A tyrosine on one of the target's helices offers a binder both an aromatic ring and a hydroxyl group. The target is a YpoC-like domain-containing protein from Bacillales, possibly a single domain of it, and the binder is a nanobody. All structures here are computed, and every binding outcome is a prediction from a modelled interface, not a measurement.

Target sequence: MPIDGKRFDKEALSPYFTDWETKRETIEALYAQKDKRAAEKMRDAVEMYERLLELGGVETDVRSGREVYRLSPLNGDERLEFVKAKLTSHYAYVQLDALFGEMKKKAARLAVRLK

Starting nanobody: QVQLQESGGGLVQAGGSLRLSCAVSGSIFTLLAMDWYRQAPGKQRELVASLTPFGSTNYADSVKGRFTITRDNAKNTVYLQMNSLKPEDTAVYYCHALDVDDGFDGEEYDYWGQGTQVTVSS

Structure prediction before any mutation:
């Protein structure tokens, strides 16, 4: 469901954030056990994160003039690249969890601004 | 060639504070992901705190809200600030690093310090 520039439906995103919270403790435990399934579950979580970026829509960045995802955290592209490159490492989980948390805060802020 | 040297351990009363330091040499510090681990007598080594090169952090539930991991890139040093210490925090604390620019050849180049003893008395 597309979100236009005048409105932002935070409720459409809530199931994705809830799903991450449900899965994150399992993923953390898998890394602690050095279980290879951690990387597979992290790959699925990255896909979910990317869907959230799309659902949040885009805006024109005033400084660069480029189109950017409205929900992307600061340095989000570089940080996500790190996650994808290090899926076998618990550091990927630490980074992705931070990205989800920052995105959730941005979504809340955007919902208030566009009400 | 990468060396990690912990310091700042010691004896402290319950409720007190300590700051551990981990000095890093022999690598580009800003490219390292850093952890603190601890190992109490008769127990397995457990992860306490993690820090990515981008500043993202995570903590074990047992220390969340009491411990803070930070880095000082100018001093090539990682810190663990430990507040509201409990006897259960008594352990040898180890600094651990992973170089995030390592190749994808399947070899993991991680580094460990020698450890520093923290003892929390009742």

Numbering runs sequentially along each chain, without an antibody scheme. That tyrosine, Tyr91, shares a helical surface with Phe82, His90, Val94 and Gln95, beside a loop carrying Lys86, Thr88 and Ser89. Replacements are always in the nanobody, and each variant is compared with the parent, the best design so far.

## Variant 1: Ala33Tyr

Q: What does Ala33Tyr do in CDR1?

A: Predicted binding is much weaker. The small alanine rests against the target's Tyr91, whereas the variant has no reliable docked arrangement. A second ring probably crowds this spot.

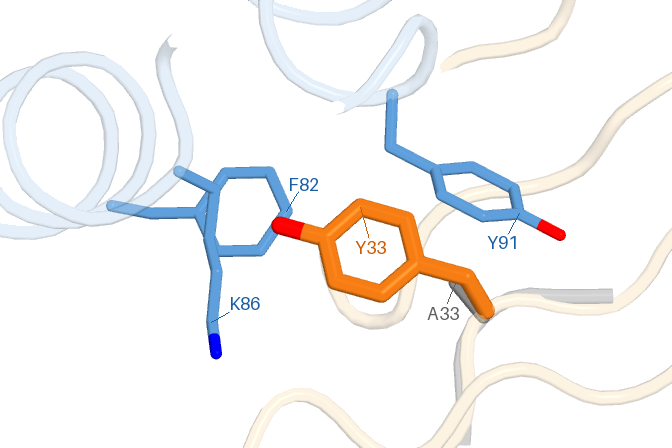
Ala33Tyr near the target's Phe82, Lys86 and Tyr91, with the old side chain gray, the new one orange and target residues blue. Dashes in these pictures mark polar contacts in a single prediction; a bond that most other predictions lack is treated as absent in the text.

## Variant 2: Pro53Leu and Leu98Trp

Q: How does Pro53Leu in CDR2 fare alongside Leu98Trp in CDR3?

A: The pair underperforms badly in silico. Pro53 lies against the target's Phe82 and Leu98 against its Tyr91, but the variant cannot be placed with confidence. Lost proline rigidity or tryptophan's bulk could be responsible.

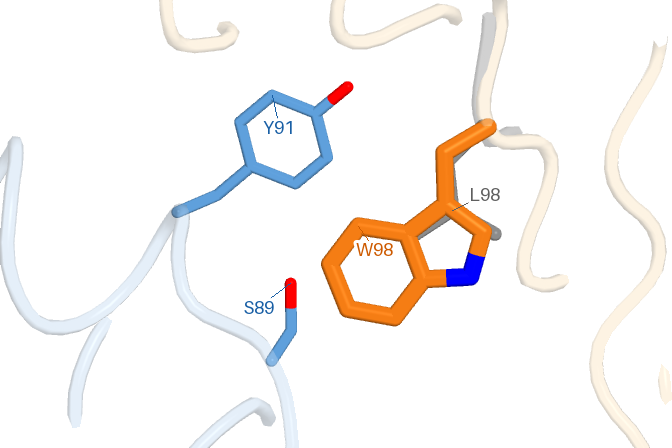
Leu98Trp beside the target's Ser89 and Tyr91.

## Variant 3: Asn58Ile and Leu98Thr

Q: What follows from combining Asn58Ile in CDR2 with Leu98Thr?

A: A large predicted loss. Asn58 hydrogen-bonds to the target's Glu28 and touches Val94. Isoleucine's side chain cannot make that bond, and threonine offers Tyr91 less nonpolar surface than leucine. Either may explain the uncertain docking.

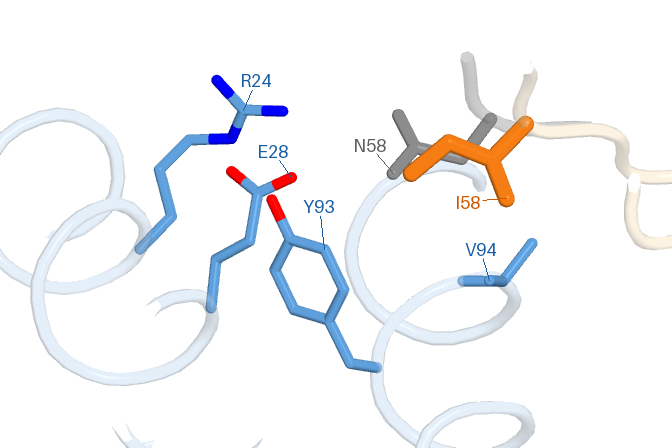
Asn58Ile with the target's Arg24, Glu28, Tyr93 and Val94.

## Variant 4: Thr52Gln

Q: How does CDR2 respond to Thr52Gln?

A: The replacement is predicted to diminish binding sharply. Thr52 nestles against the target's Val94 and Gln95 and hydrogen-bonds to the latter. Glutamine is also polar, but perhaps too long, and no dependable complex emerges.

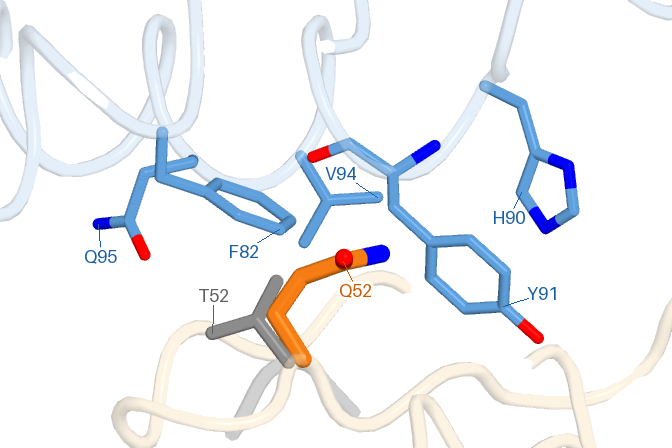
Thr52Gln among the target's Phe82, His90, Tyr91, Val94 and Gln95.

## Variant 5: Leu98Lys

Q: What happens with Leu98Lys alone?

A: Predicted binding falls steeply, and the model finds no convincing fit. Leucine's branched, nonpolar side chain seems to suit the target's Tyr91 better than a flexible, charged one.

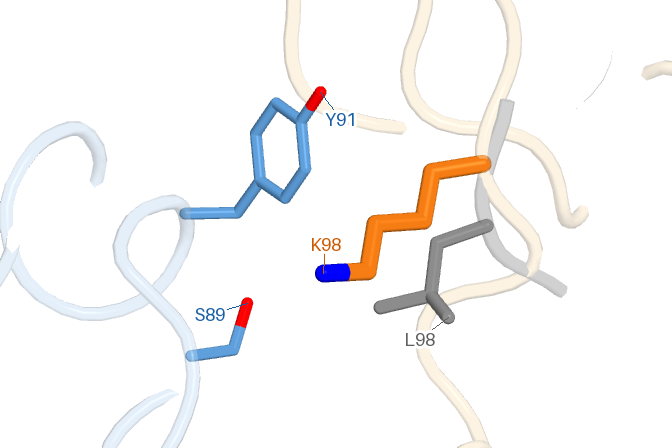
Leu98Lys next to the target's Ser89 and Tyr91.

## Variant 6: Thr52Ser and Phe104Gly

Q: What about Thr52Ser with Phe104Gly in CDR3?

A: This variant heavily underperforms in silico, with no settled binding mode. Serine keeps a hydroxyl for the target's Gln95 but lacks threonine's methyl group. Phe104 has no persistent target contact, though glycine could loosen its loop.

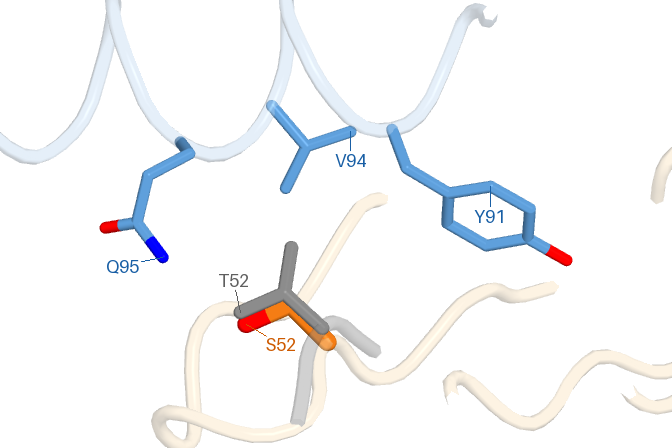
Thr52Ser near the target's Tyr91, Val94 and Gln95.

## Variant 7: Met34Ile and Phe54Tyr

Q: Where do Met34Ile in CDR1 and Phe54Tyr in CDR2 lead?

A: To much weaker predicted binding. Met34 only grazes the target's Tyr91, while Phe54 lies against Glu78, Arg79, Phe82 and Gln95. The variant's placement is unreliable; an added hydroxyl may fit poorly there, or isoleucine may disturb the nanobody's own packing.

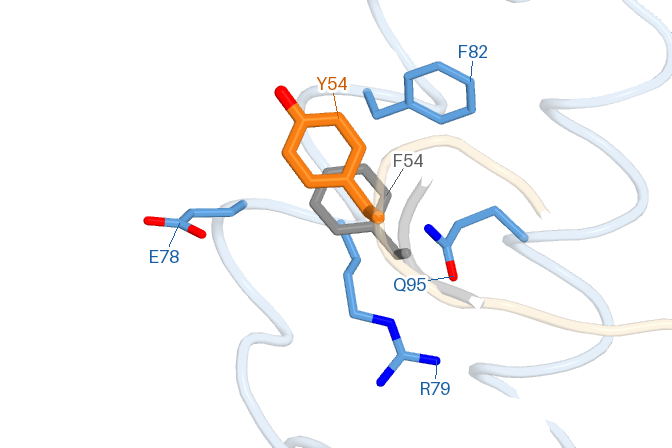
Phe54Tyr amid the target's Glu78, Arg79, Phe82 and Gln95.

## Variant 8: Ala33Ile and Asn58Lys

Q: How do Ala33Ile and Asn58Lys perform together?

A: They bring a severe predicted loss. Lysine could in principle pair with the target's Glu28, asparagine's partner, but no credible complex forms. Isoleucine may crowd Tyr91 where alanine fits, although the effects cannot be separated.

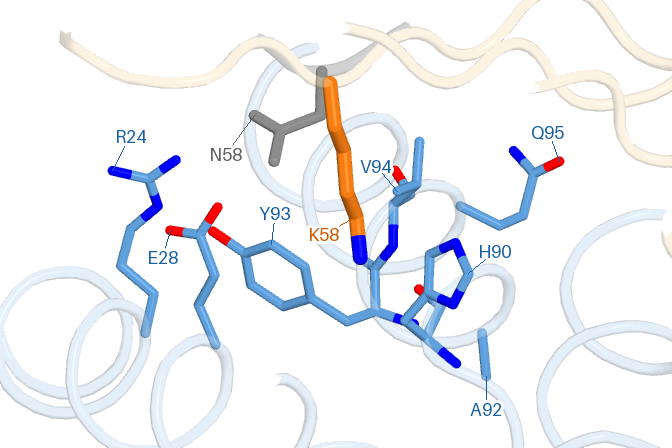
Asn58Lys with target residues including Glu28, Tyr93 and Val94.

## Variant 9: Val100Asp and Phe104Leu

Q: What comes of Val100Asp and Phe104Leu, both in CDR3?

A: The variant outperforms the parent in silico and takes its place. Val100 touches the target's Phe82 and hydrogen-bonds to Lys86 through backbone; Asp100 instead forms a salt bridge with Lys86. Residue 104 has no lasting contact either way. Charge pairing is a plausible cause, but is not tested alone.

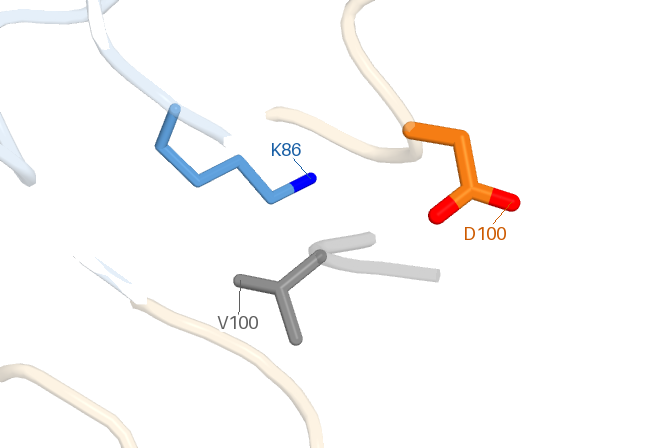
Val100Asp beside the target's Lys86.

## Variant 10: Thr52Ser

Q: What does Thr52Ser do by itself?

A: It is predicted to diminish binding greatly. In this parent, Thr52 touches the target's Phe82 as well as Val94 and Gln95, while the serine variant docks without confidence. With glutamine also losing, the position appears to need threonine's compact, branched shape along with its hydroxyl.

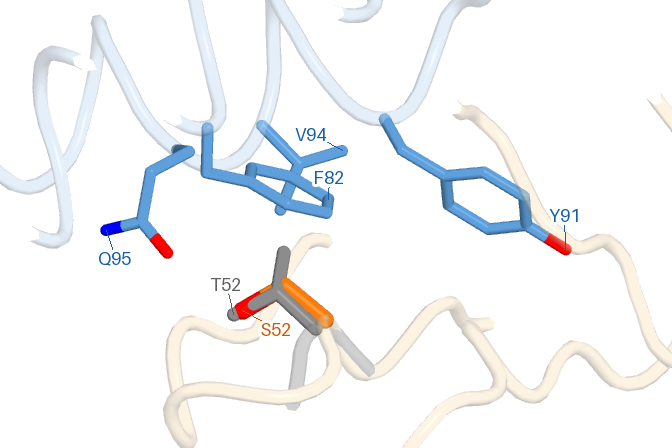
Thr52Ser among the target's Phe82, Tyr91, Val94 and Gln95.

## Variant 11: Leu32Ile and Glu108Ser

Q: What is the effect of Leu32Ile in CDR1 plus Glu108Ser in CDR3?

A: Predicted binding is stronger, and both replacements carry forward. Neither position holds a steady target contact before or after, but Leu98 gains a backbone hydrogen bond to the target's Tyr91. The loops may settle differently; the contacts do not show which replacement matters.

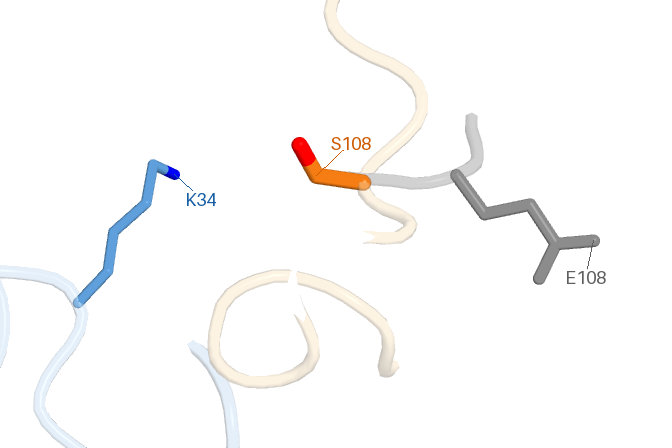
Glu108Ser and the target's Lys34.

## Variant 12: Ser50Asp and Leu98Gln

Q: How does Ser50Asp in CDR2 combine with Leu98Gln?

A: The result is a large predicted loss, with no trustworthy docking. Ser50 just brushes the target's His90 and Val94, where aspartate might bury a charge. Glutamine, meanwhile, makes leucine's nonpolar contact with Tyr91 a polar proposition.

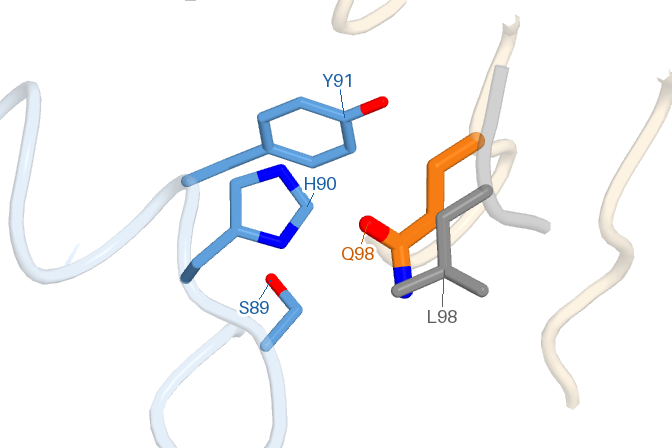
Leu98Gln beside the target's Ser89, His90 and Tyr91.

## Variant 13: Thr57Ile and Asp105Trp

Q: What happens with Thr57Ile in CDR2 and Asp105Trp in CDR3?

A: Predicted binding is far weaker. Residue 57 skims the target's Val94 either way, and Trp105 reaches Phe82, where aspartate has no stable contact. The nanobody shifts, gaining a hydrogen bond from Ser50 to the target's His90 but losing Leu98's backbone bond to Tyr91. The new contacts apparently do not repay the rearrangement.

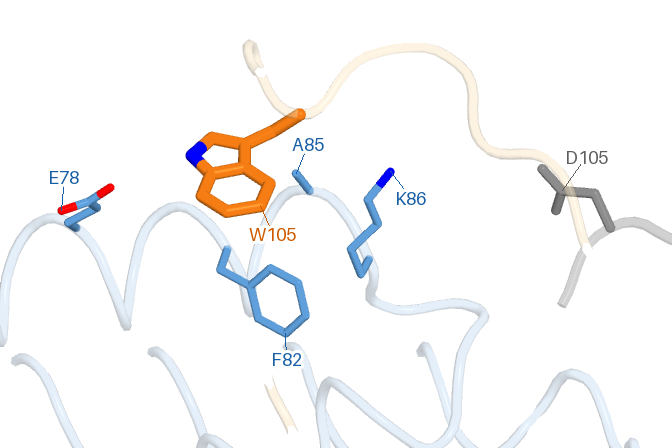
Asp105Trp with the target's Glu78, Phe82, Ala85 and Lys86.

## Variant 14: Asp100Val and Leu104Phe

Q: What if Asp100Val and Leu104Phe restore the starting residues?

A: The variant falls far behind the parent in silico, and its placement becomes doubtful. Valine cannot form the salt bridge with the target's Lys86. That fits a role for the charge, but residue 104 again changes too.

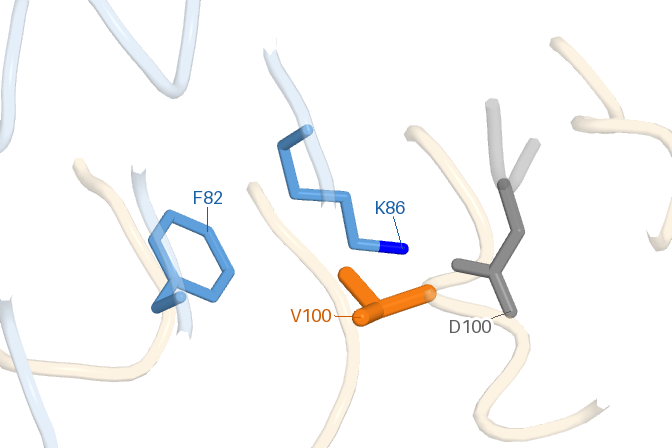
Asp100Val near the target's Phe82 and Lys86.

## Variant 15: Ala33Gly

Q: What does Ala33Gly do?

A: It is predicted to boost binding, so this variant becomes the parent. Ala33 here both touches the target's Tyr91 and hydrogen-bonds to it through backbone. Glycine keeps only the bond, and Thr52 loses its contact with the target's Phe82. Those losses do not explain a gain; perhaps the backbone sits more comfortably without the methyl.

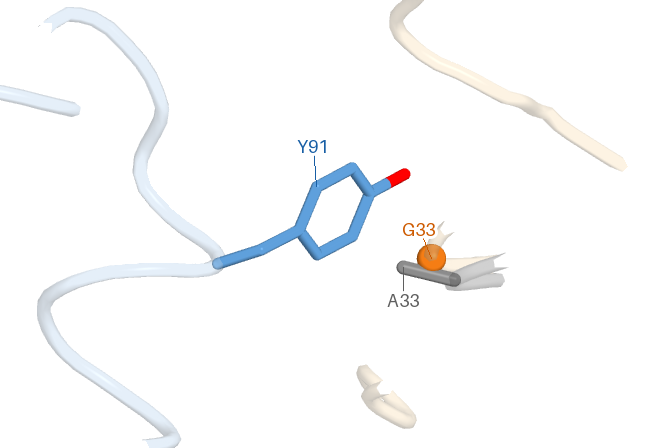
Ala33Gly next to the target's Tyr91.

## Variant 16: Gly33Phe and Leu104Gln

Q: How do Gly33Phe and Leu104Gln fare?

A: Predicted binding drops sharply, leaving no dependable complex. Phenylalanine probably obstructs the close backbone approach to the target's Tyr91, consistent with the tyrosine and isoleucine variants. Leu104 has no steady contact to lose, but its replacement may contribute.

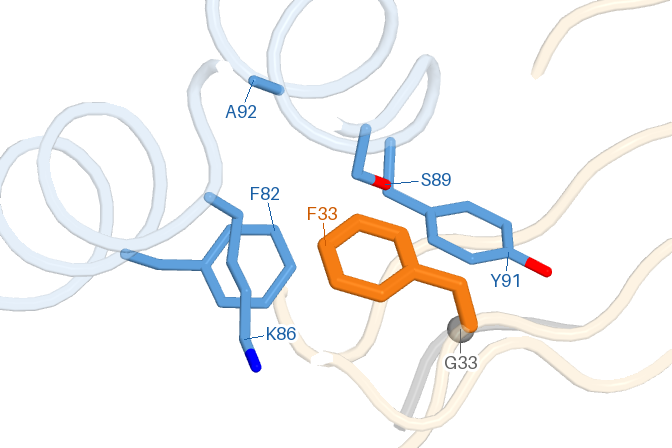
Gly33Phe among the target's Phe82, Lys86, Ser89, Tyr91 and Ala92.

## Variant 17: Ser56Arg and Leu98Lys

Q: What results from Ser56Arg in CDR2 with Leu98Lys?

A: A heavy predicted loss, without a reliable binding mode. Ser56 touches and hydrogen-bonds to the target's Gln95, and Leu98 now lies against Ser89, His90 and Tyr91. Arginine may be too large, but Leu98Lys already loses alone and could account for the outcome.

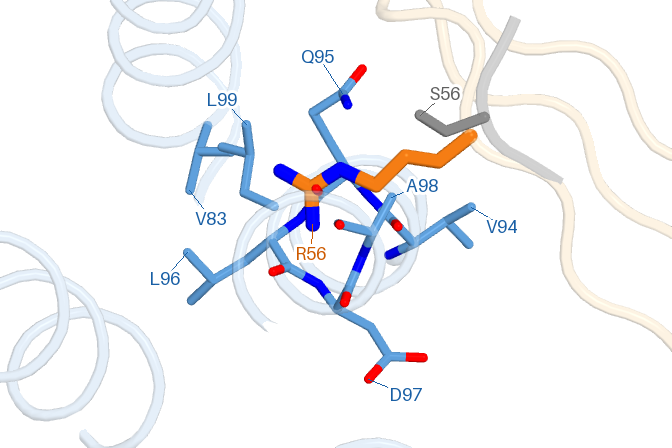
Ser56Arg with target residues including Val94, Gln95 and Ala98.

## The resulting design

The best design is variant 15, carrying Leu32Ile, Ala33Gly, Val100Asp, Phe104Leu and Glu108Ser. It far outperforms the starting nanobody in silico, with moderate confidence in the modelled interface.

Final nanobody: QVQLQESGGGLVQAGGSLRLSCAVSGSIFTLIGMDWYRQAPGKQRELVASLTPFGSTNYADSVKGRFTITRDNAKNTVYLQMNSLKPEDTAVYYCHALDDDDGLDGESYDYWGQGTQVTVSS

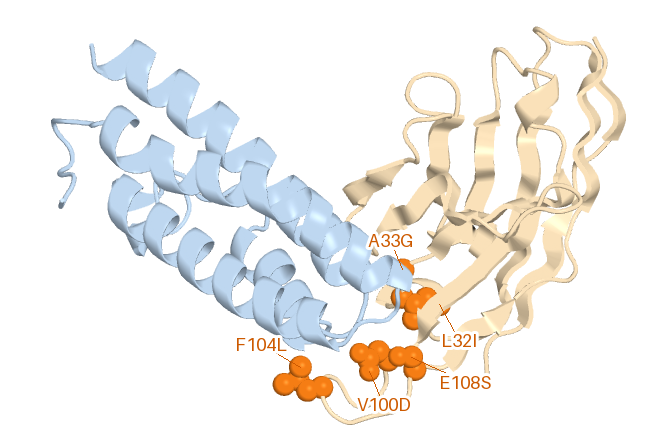
The final complex, with the target pale blue, the nanobody pale orange and side chains that differ from the start as orange spheres.

## What this target wants

Around the target's Tyr91, the predictions favor glycine at nanobody position 33 and leucine at 98, both making backbone hydrogen bonds to it. The nanobody's Asp35, never varied, hydrogen-bonds to His90 and Tyr91.

In CDR2, they favor keeping Thr52 and Ser56 as small polar partners for the target's Gln95, Pro53 and Phe54 as nonpolar rings against Phe82, and Asn58 as a donor to Glu28. Among these, only position 52 is tested alone.

By the target's loop, they favor aspartate at 100, introduced together with Leu104. In the final model, Asp100 makes a backbone hydrogen bond to Lys86 and a hydrogen bond to Thr88, so the earlier salt bridge may not be essential.

The predictions argue against bulk at 33, lysine at 98, and either lengthening or trimming Thr52. Every other variant that replaces Leu98 also loses, though always with a second replacement present.